A protein surface that mixes exposed leucines with arginines and aspartates poses a chemical problem: a binder has to cover the nonpolar groups without stranding the charged ones away from water. The site considered here, several helices and an adjoining strand of a DUF5130 family protein from an Actinomycetota bacterium, was of this kind, and the binder was a nanobody. All structures and binding outcomes below were computed rather than measured.

Target sequence: MECWVAHVAGGEFFTARQRGDIEQAAQIAQRASGLTFAAFVGDVPSRDAAEDMLVKLPKAESCVLVAVDPQARTVDVVTGPQAQRWLPDDRCRLAILTMSSRFSVGDIAGGLRAGIILLGEQAAHPPELNTDEPA

Starting nanobody: QVQLVESGGGLVQAGGSLRLSCAASGRTSSRSLMGWFRQAPGKEREFVAVVSGEDGSTDYAHSVKGRFTISRDNAKNTVYLQMNSLKPEDTAVYYCAVLNGPGLSYGSLYWGQGTQVTVSS

Co-folded model of the target and the binder:
């Protein structure tokens, strides 16, 4: 695990089991895509703030950061320049909607697990036109 | 507050087509995401397709790429799902969803009541 991060103001947001589930999802996604996945939970006042967090990560160019602000009830997915080649912003929208459905009922850890796995799967299948139906 | 009404579901033979519609009433932002989820009996609700109100870009679950097409009519505030080459595995209740709000706030996620799609062999 190269740049997995989960932060909560004043303490741990997740139980040890929840952190383990998210870390496992990050490992699965990394194996599928070759990209490094990180999550942050805390104060994220804007997408620019999430991008500032991303650029400070080790090997940021190949990182995908999922930034969740539970107080503001927002989620952003930001990508380094290498990662963006496989996960342009429009591909990340699928994961944002999927995570949002779980976050809306208070399941932040489950949403992060599902969203990170989905992002890894999307990155393993590069963006193509609507004619990329599997054989 | 956004209300969503799905229509277009029904029974169809494998290989057939259906077009789902979802009309949104109430205020949606230019940055909203509109999409479709589906849920088969005994399974978790899964993502199908999304279209952005901001730039019209789309994305699809891998299992439906090339067979399903999502589109959006901003004048009618309606999203459509054209489903072609249907398979029995596509049998599910299809739910329309809108993630509304200027910052993609998941506190502004709205769901329709669902429409049944049944694909028989």

Residues are numbered sequentially along each chain, not by an antibody scheme, and belong to the nanobody unless marked as the target's. At the start, framework residues F37 and F47 lay against target L97, E44 paired with target R102, and CDR3 reached the strand at target R73. Each mutant was built on and compared with the reference, the best design up to that point, initially this one.

For the S57H/L109P mutant, the predicted strength of binding shrank. S57 in CDR2 had hydrogen-bonded to target R93, and L109 in CDR3 had rested on target S101. The mutant could not be placed reliably, so neither mutation could be singled out, and both were dropped.

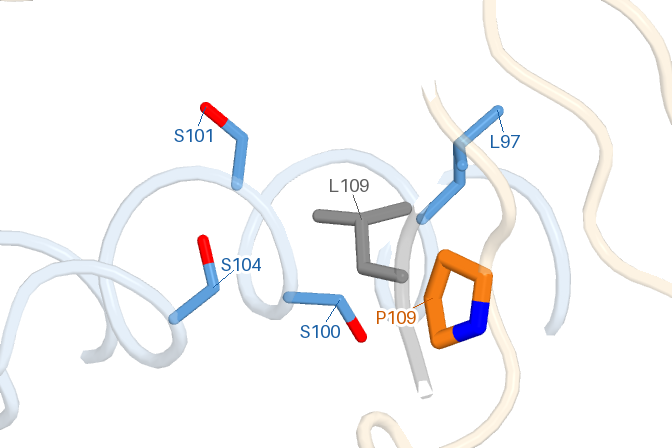
L109P near target L97, S100, S101 and S104, with the old side chain gray, the new one orange and target residues blue, as in all close-ups. The close-ups each come from a single predicted structure, whose polar contacts are dashed; some don't hold up in repeat predictions, and the text doesn't count them.

Under R31D/L109A, modelled binding was far better, and this became the reference. R31 in CDR1 had lacked a steady partner, whereas D31 hydrogen-bonded through its backbone to target R93. A109 only grazed the target. The nanobody shifted, bringing A97 onto target L97 and L99 onto target R93 and I96. Less bulk at 109 and an acid near an arginine may both have helped, but they were not tested separately.

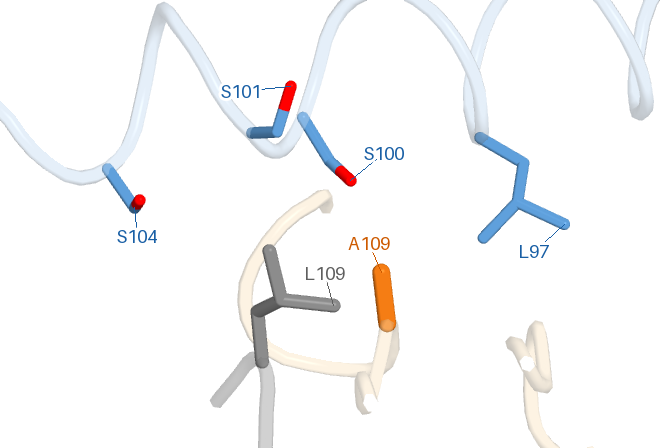
L109A near target L97, S100, S101 and S104.

The A97V/L104R mutant was expected to bind more weakly than the reference. Both positions lie in CDR3. Valine met target L97 as alanine had. R104 kept the leucine's backbone hydrogen bond with target V75, left target R47, and added a salt bridge to target D76 and further hydrogen bonds. These perhaps failed to repay the cost of taking water away from a charge, though valine may equally have been responsible.

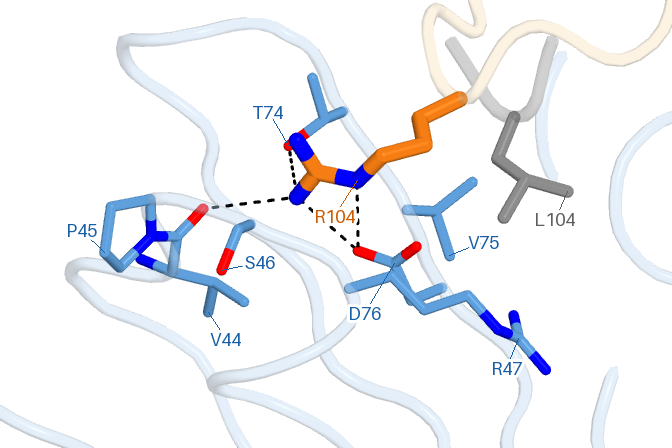
L104R with target V44 to R47 and T74 to D76.

Following D31Q/A97M, predicted binding was greatly reduced. No reliable pose emerged to show what became of D31's bond to target R93 or A97's contact with target L97. Lost charge and added bulk were both possible causes.

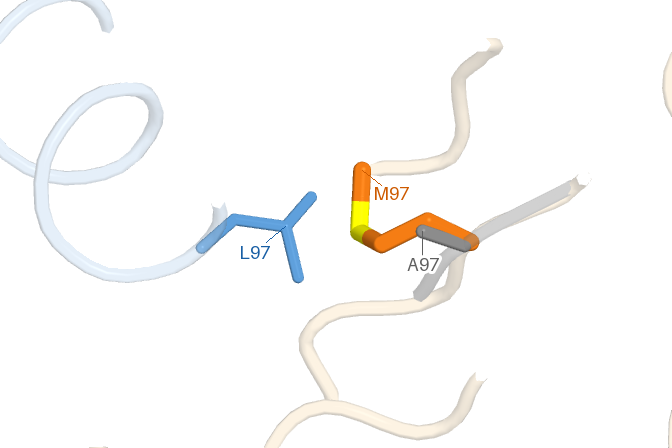
A97M beside target L97, overlaid on the reference pose.

For the Y106Q mutant, computed binding grew stronger, and it became the reference. Y106 in CDR3 had lain against target R73 to V75, S100 and F103, with a backbone bond to that arginine. Glutamine made no lasting contact, and S105 also lost its bond to target R73. However, L104 now settled against target V75 and S100. The inference is that removing a well-connected ring let a neighbor fit better.

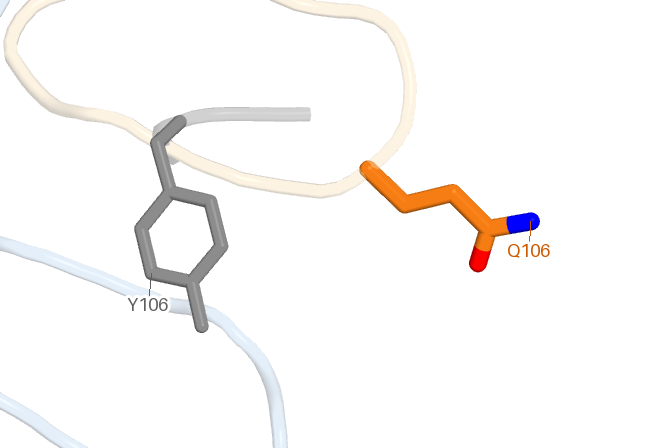
Y106Q, with the old binder overlaid on the new pose and no target residue near enough to draw.

Under L104H, predicted binding was far worse. Histidine touched target R47 and hydrogen-bonded to target D89, but gave up the leucine's backbone bond with target V75 and its packing on target V75 and S100. A polar ring apparently could not replace an aliphatic anchor at the strand.

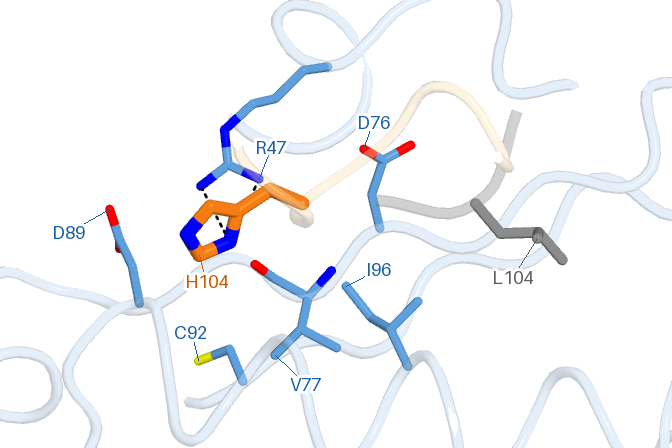
L104H near target R47, D76, D89 and I96, with the old binder overlaid on the new pose.

The D59K mutant was expected to hold the target less tightly than the reference. D59 in CDR2 had formed a salt bridge with target R91 and a hydrogen bond with target Q122. Lysine merely lay against target L94 and Q122. Exchanging an ion pair for a positive charge near an arginine probably explained the loss.

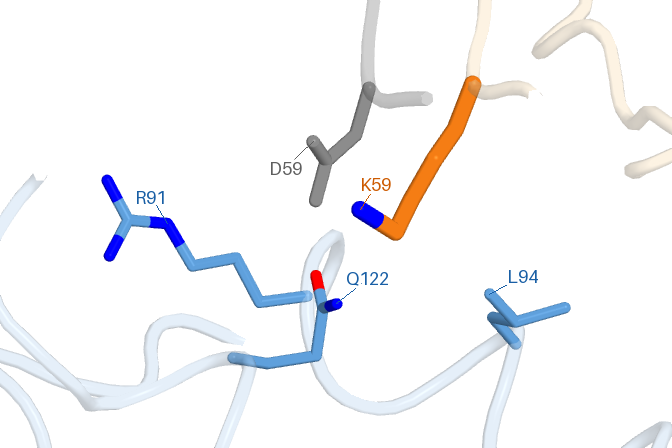
D59K with target R91, L94 and Q122.

Following A97Y/P102E, modelled binding fell sharply. A97 had touched target L97, and P102 in CDR3 had touched target R47, but the mutant had no dependable pose. Tyrosine may have been too large for its space, although removing proline's constraint on the loop could also have mattered.

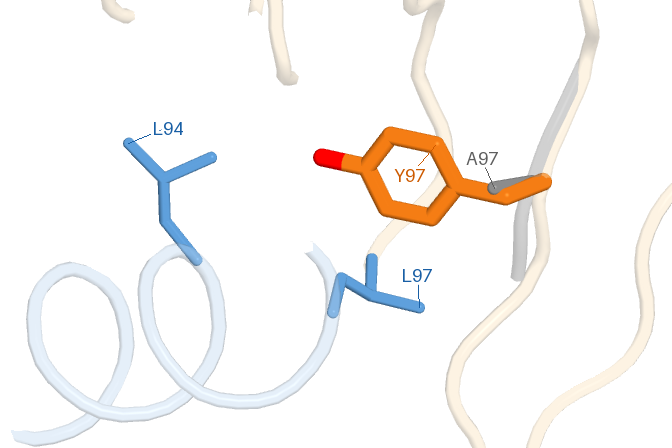
A97Y near target L94 and L97, overlaid on the reference pose.

For the A97G mutant, the predicted strength of binding persisted at about the same level, and alanine was kept. Glycine scarcely reached target L97, so the alanine's methyl contact seemed to contribute little.

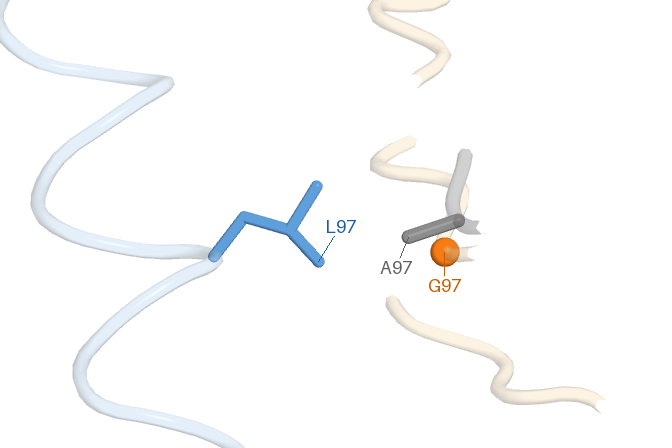
A97G beside target L97.

Under E54N/P102Y, computed binding was better, and both mutations entered the reference. E54 in CDR2 had placed its negative charge near target D90; neutral asparagine hydrogen-bonded to that residue instead. Where proline had touched target R47, tyrosine spread across target D89, D90 and R93. Relief of repulsion and broader packing were both plausible benefits, though their shares were unknown.

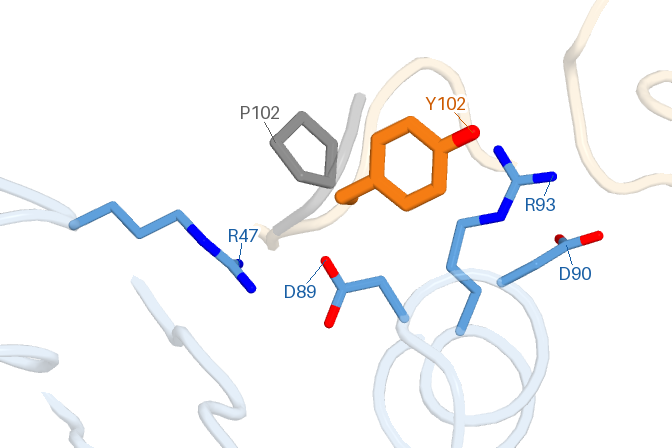
P102Y with target R47, D89, D90 and R93.

The L104H/S105Y mutant was predicted to bind more weakly than this reference. S105 in CDR3 had only brushed the strand. Tyrosine took up much the same site that Y106 once held, from target R73 to F103. H104 touched only target T74, and the backbone bond with target V75 passed to G103. The new aromatic contacts evidently did not outweigh what was lost.

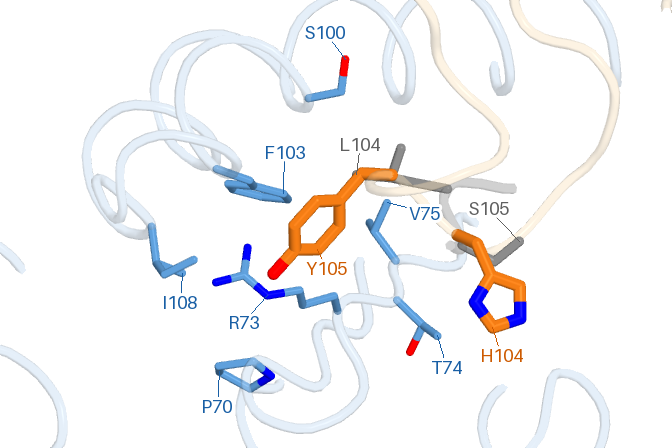
L104H/S105Y near target R73 to V75, S100 and F103, with the old binder overlaid on the new pose.

Following S32L/V98W, predicted binding was reduced. In CDR1, leucine pressed on target R93, which serine had hardly reached, while in CDR3 tryptophan remained as marginal to target L97 as valine. The backbone bonds from D31 and G101 to target R93 disappeared, as did Y102's contact with target D90. Extra bulk may have disturbed the loops around that arginine.

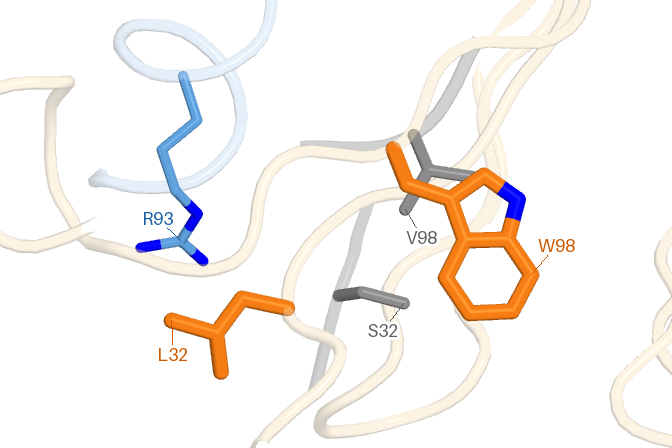
S32L/V98W near target R93.

For the D55S/Q106W mutant, modelled binding weakened. Serine in CDR2 removed a negative charge near target D90 but made little contact itself. Unlike glutamine, tryptophan engaged target V68, R73, S100, F103 and I108, while L104 lost its packing on target V75. This echoed the apparent competition between Y106 and L104, although the effect of D55S was not isolated.

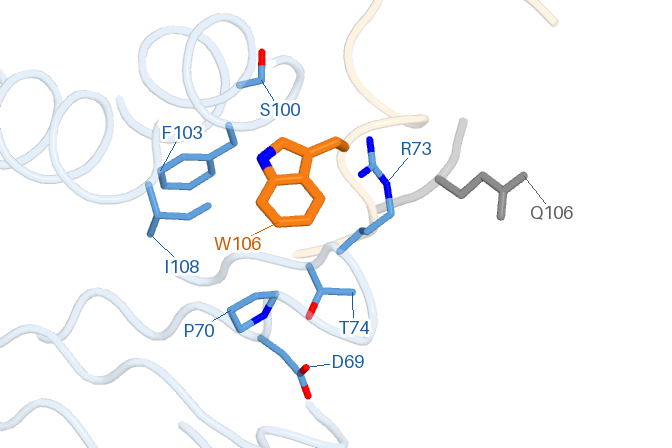
Q106W near target R73, S100, F103 and I108, with the old binder overlaid on the new pose.

Under L104H, now made alone on the reference carrying N54 and Y102, predicted binding was far worse. This time histidine hydrogen-bonded to target D76 and the backbone of target V44 and S46. Again the leucine's hold on target V75 and S100 was gone, suggesting that polar bonds elsewhere were a poor substitute.

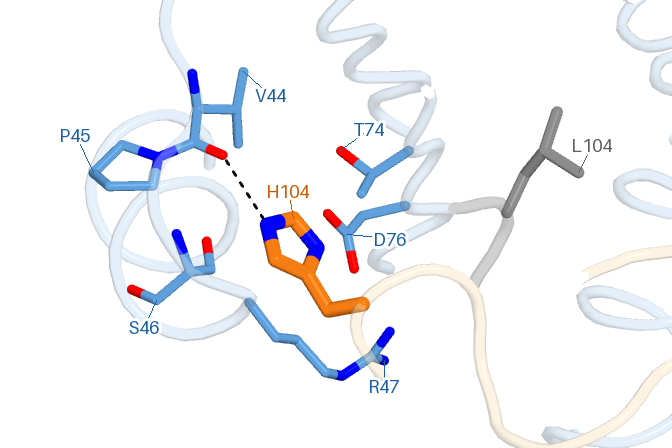
L104H with target V44 to R47, T74 and D76, with the old binder overlaid on the new pose.

The S52N/S105Y mutant was expected to bind much more weakly than the reference. S52 in CDR2 had hydrogen-bonded to target D90, whereas asparagine only leaned on it. S57 gained a bond to that aspartate, but Y102 lost contact with it. Y105 again lay along target R73 to V75, where serine had made little contact. Disruption around target D90 was a possible cause, though the mutations could not be separated.

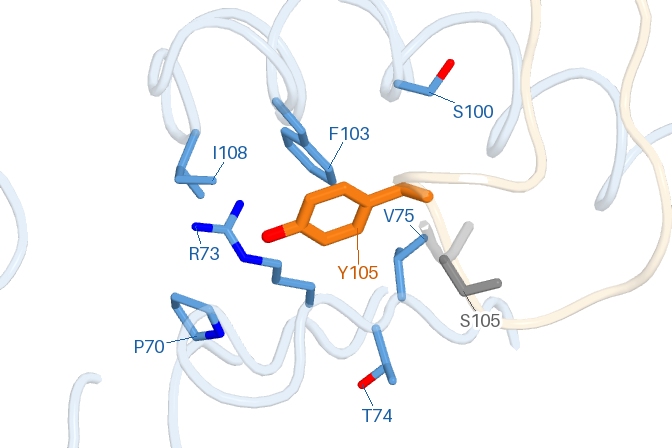
S105Y near target R73 to V75 and F103, with the old binder overlaid on the new pose.

Following D59F/Y102G, computed binding was greatly reduced. Phenylalanine lay on target D90 and R91 without the aspartate's salt bridge or hydrogen bond. Glycine gave up the tyrosine's broad contact and just skimmed target R93. The nanobody shifted, and L104 left target V75 and S100 for target R47 and D89. Losing two supports together probably unsettled a third.

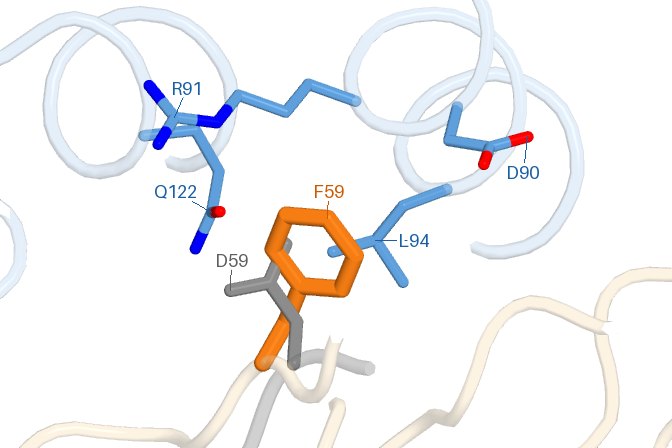
D59F with target D90, R91, L94 and Q122.

For the Y102W/S105L mutant, the predicted strength of binding shrank markedly. Both mutations added bulk to CDR3, one at the contact with target D89, D90 and R93 and one beside the strand. With no trustworthy pose, the contacts offered no explanation.

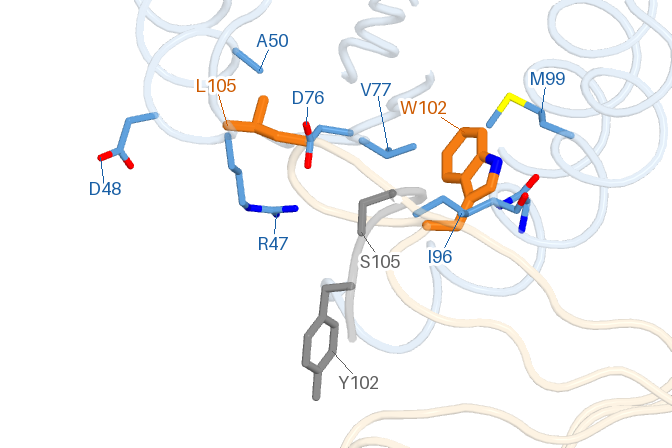
Y102W/S105L near target R47, D76, V77 and I96, overlaid on the reference pose.

The best design overall therefore carried R31D/E54N/P102Y/Y106Q/L109A. It had a confidently modelled interface and was predicted to bind far better than the starting nanobody.

Final nanobody: QVQLVESGGGLVQAGGSLRLSCAASGRTSSDSLMGWFRQAPGKEREFVAVVSGNDGSTDYAHSVKGRFTISRDNAKNTVYLQMNSLKPEDTAVYYCAVLNGYGLSQGSAYWGQGTQVTVSS

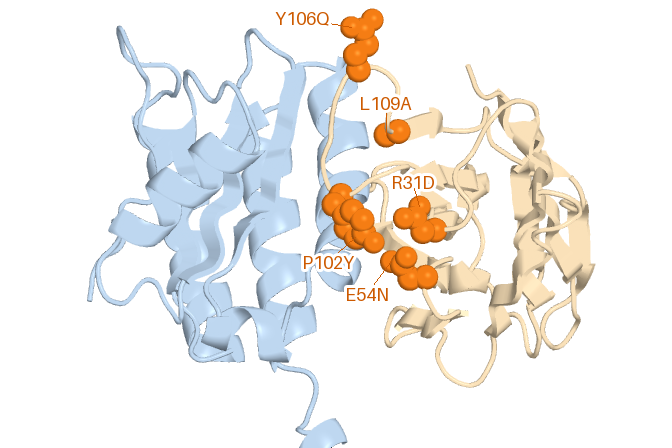
The final complex, with the target pale blue, the nanobody pale orange and the side chains that differ from the start as orange spheres.

Taken together, the predictions favored a nonpolar center with a polar rim matched to the target's charges. F37, F47, V50, L99 and W111 covered target L94, I96 and L97, and E44 paired with target R102, although none of these positions was varied. The clearest preferences, from single mutations, were for leucine at 104, against target V75 and S100, an acid at 59, facing target R91, and glutamine rather than tyrosine at 106. With less certainty, the predictions favored neutral hydrogen-bond donors at 52 and 54 for target D90, aspartate at 31 and tyrosine at 102 around target R93, and alanine at 109.

They argued against histidine at 104 and a positive charge at 59. Every mutant with a larger residue at 97 or 105 also fared worse, though each carried a second mutation. Above all, they disfavored gaining new contacts at the expense of L104's place on the strand or the hydrogen bonds around target D90 and R93.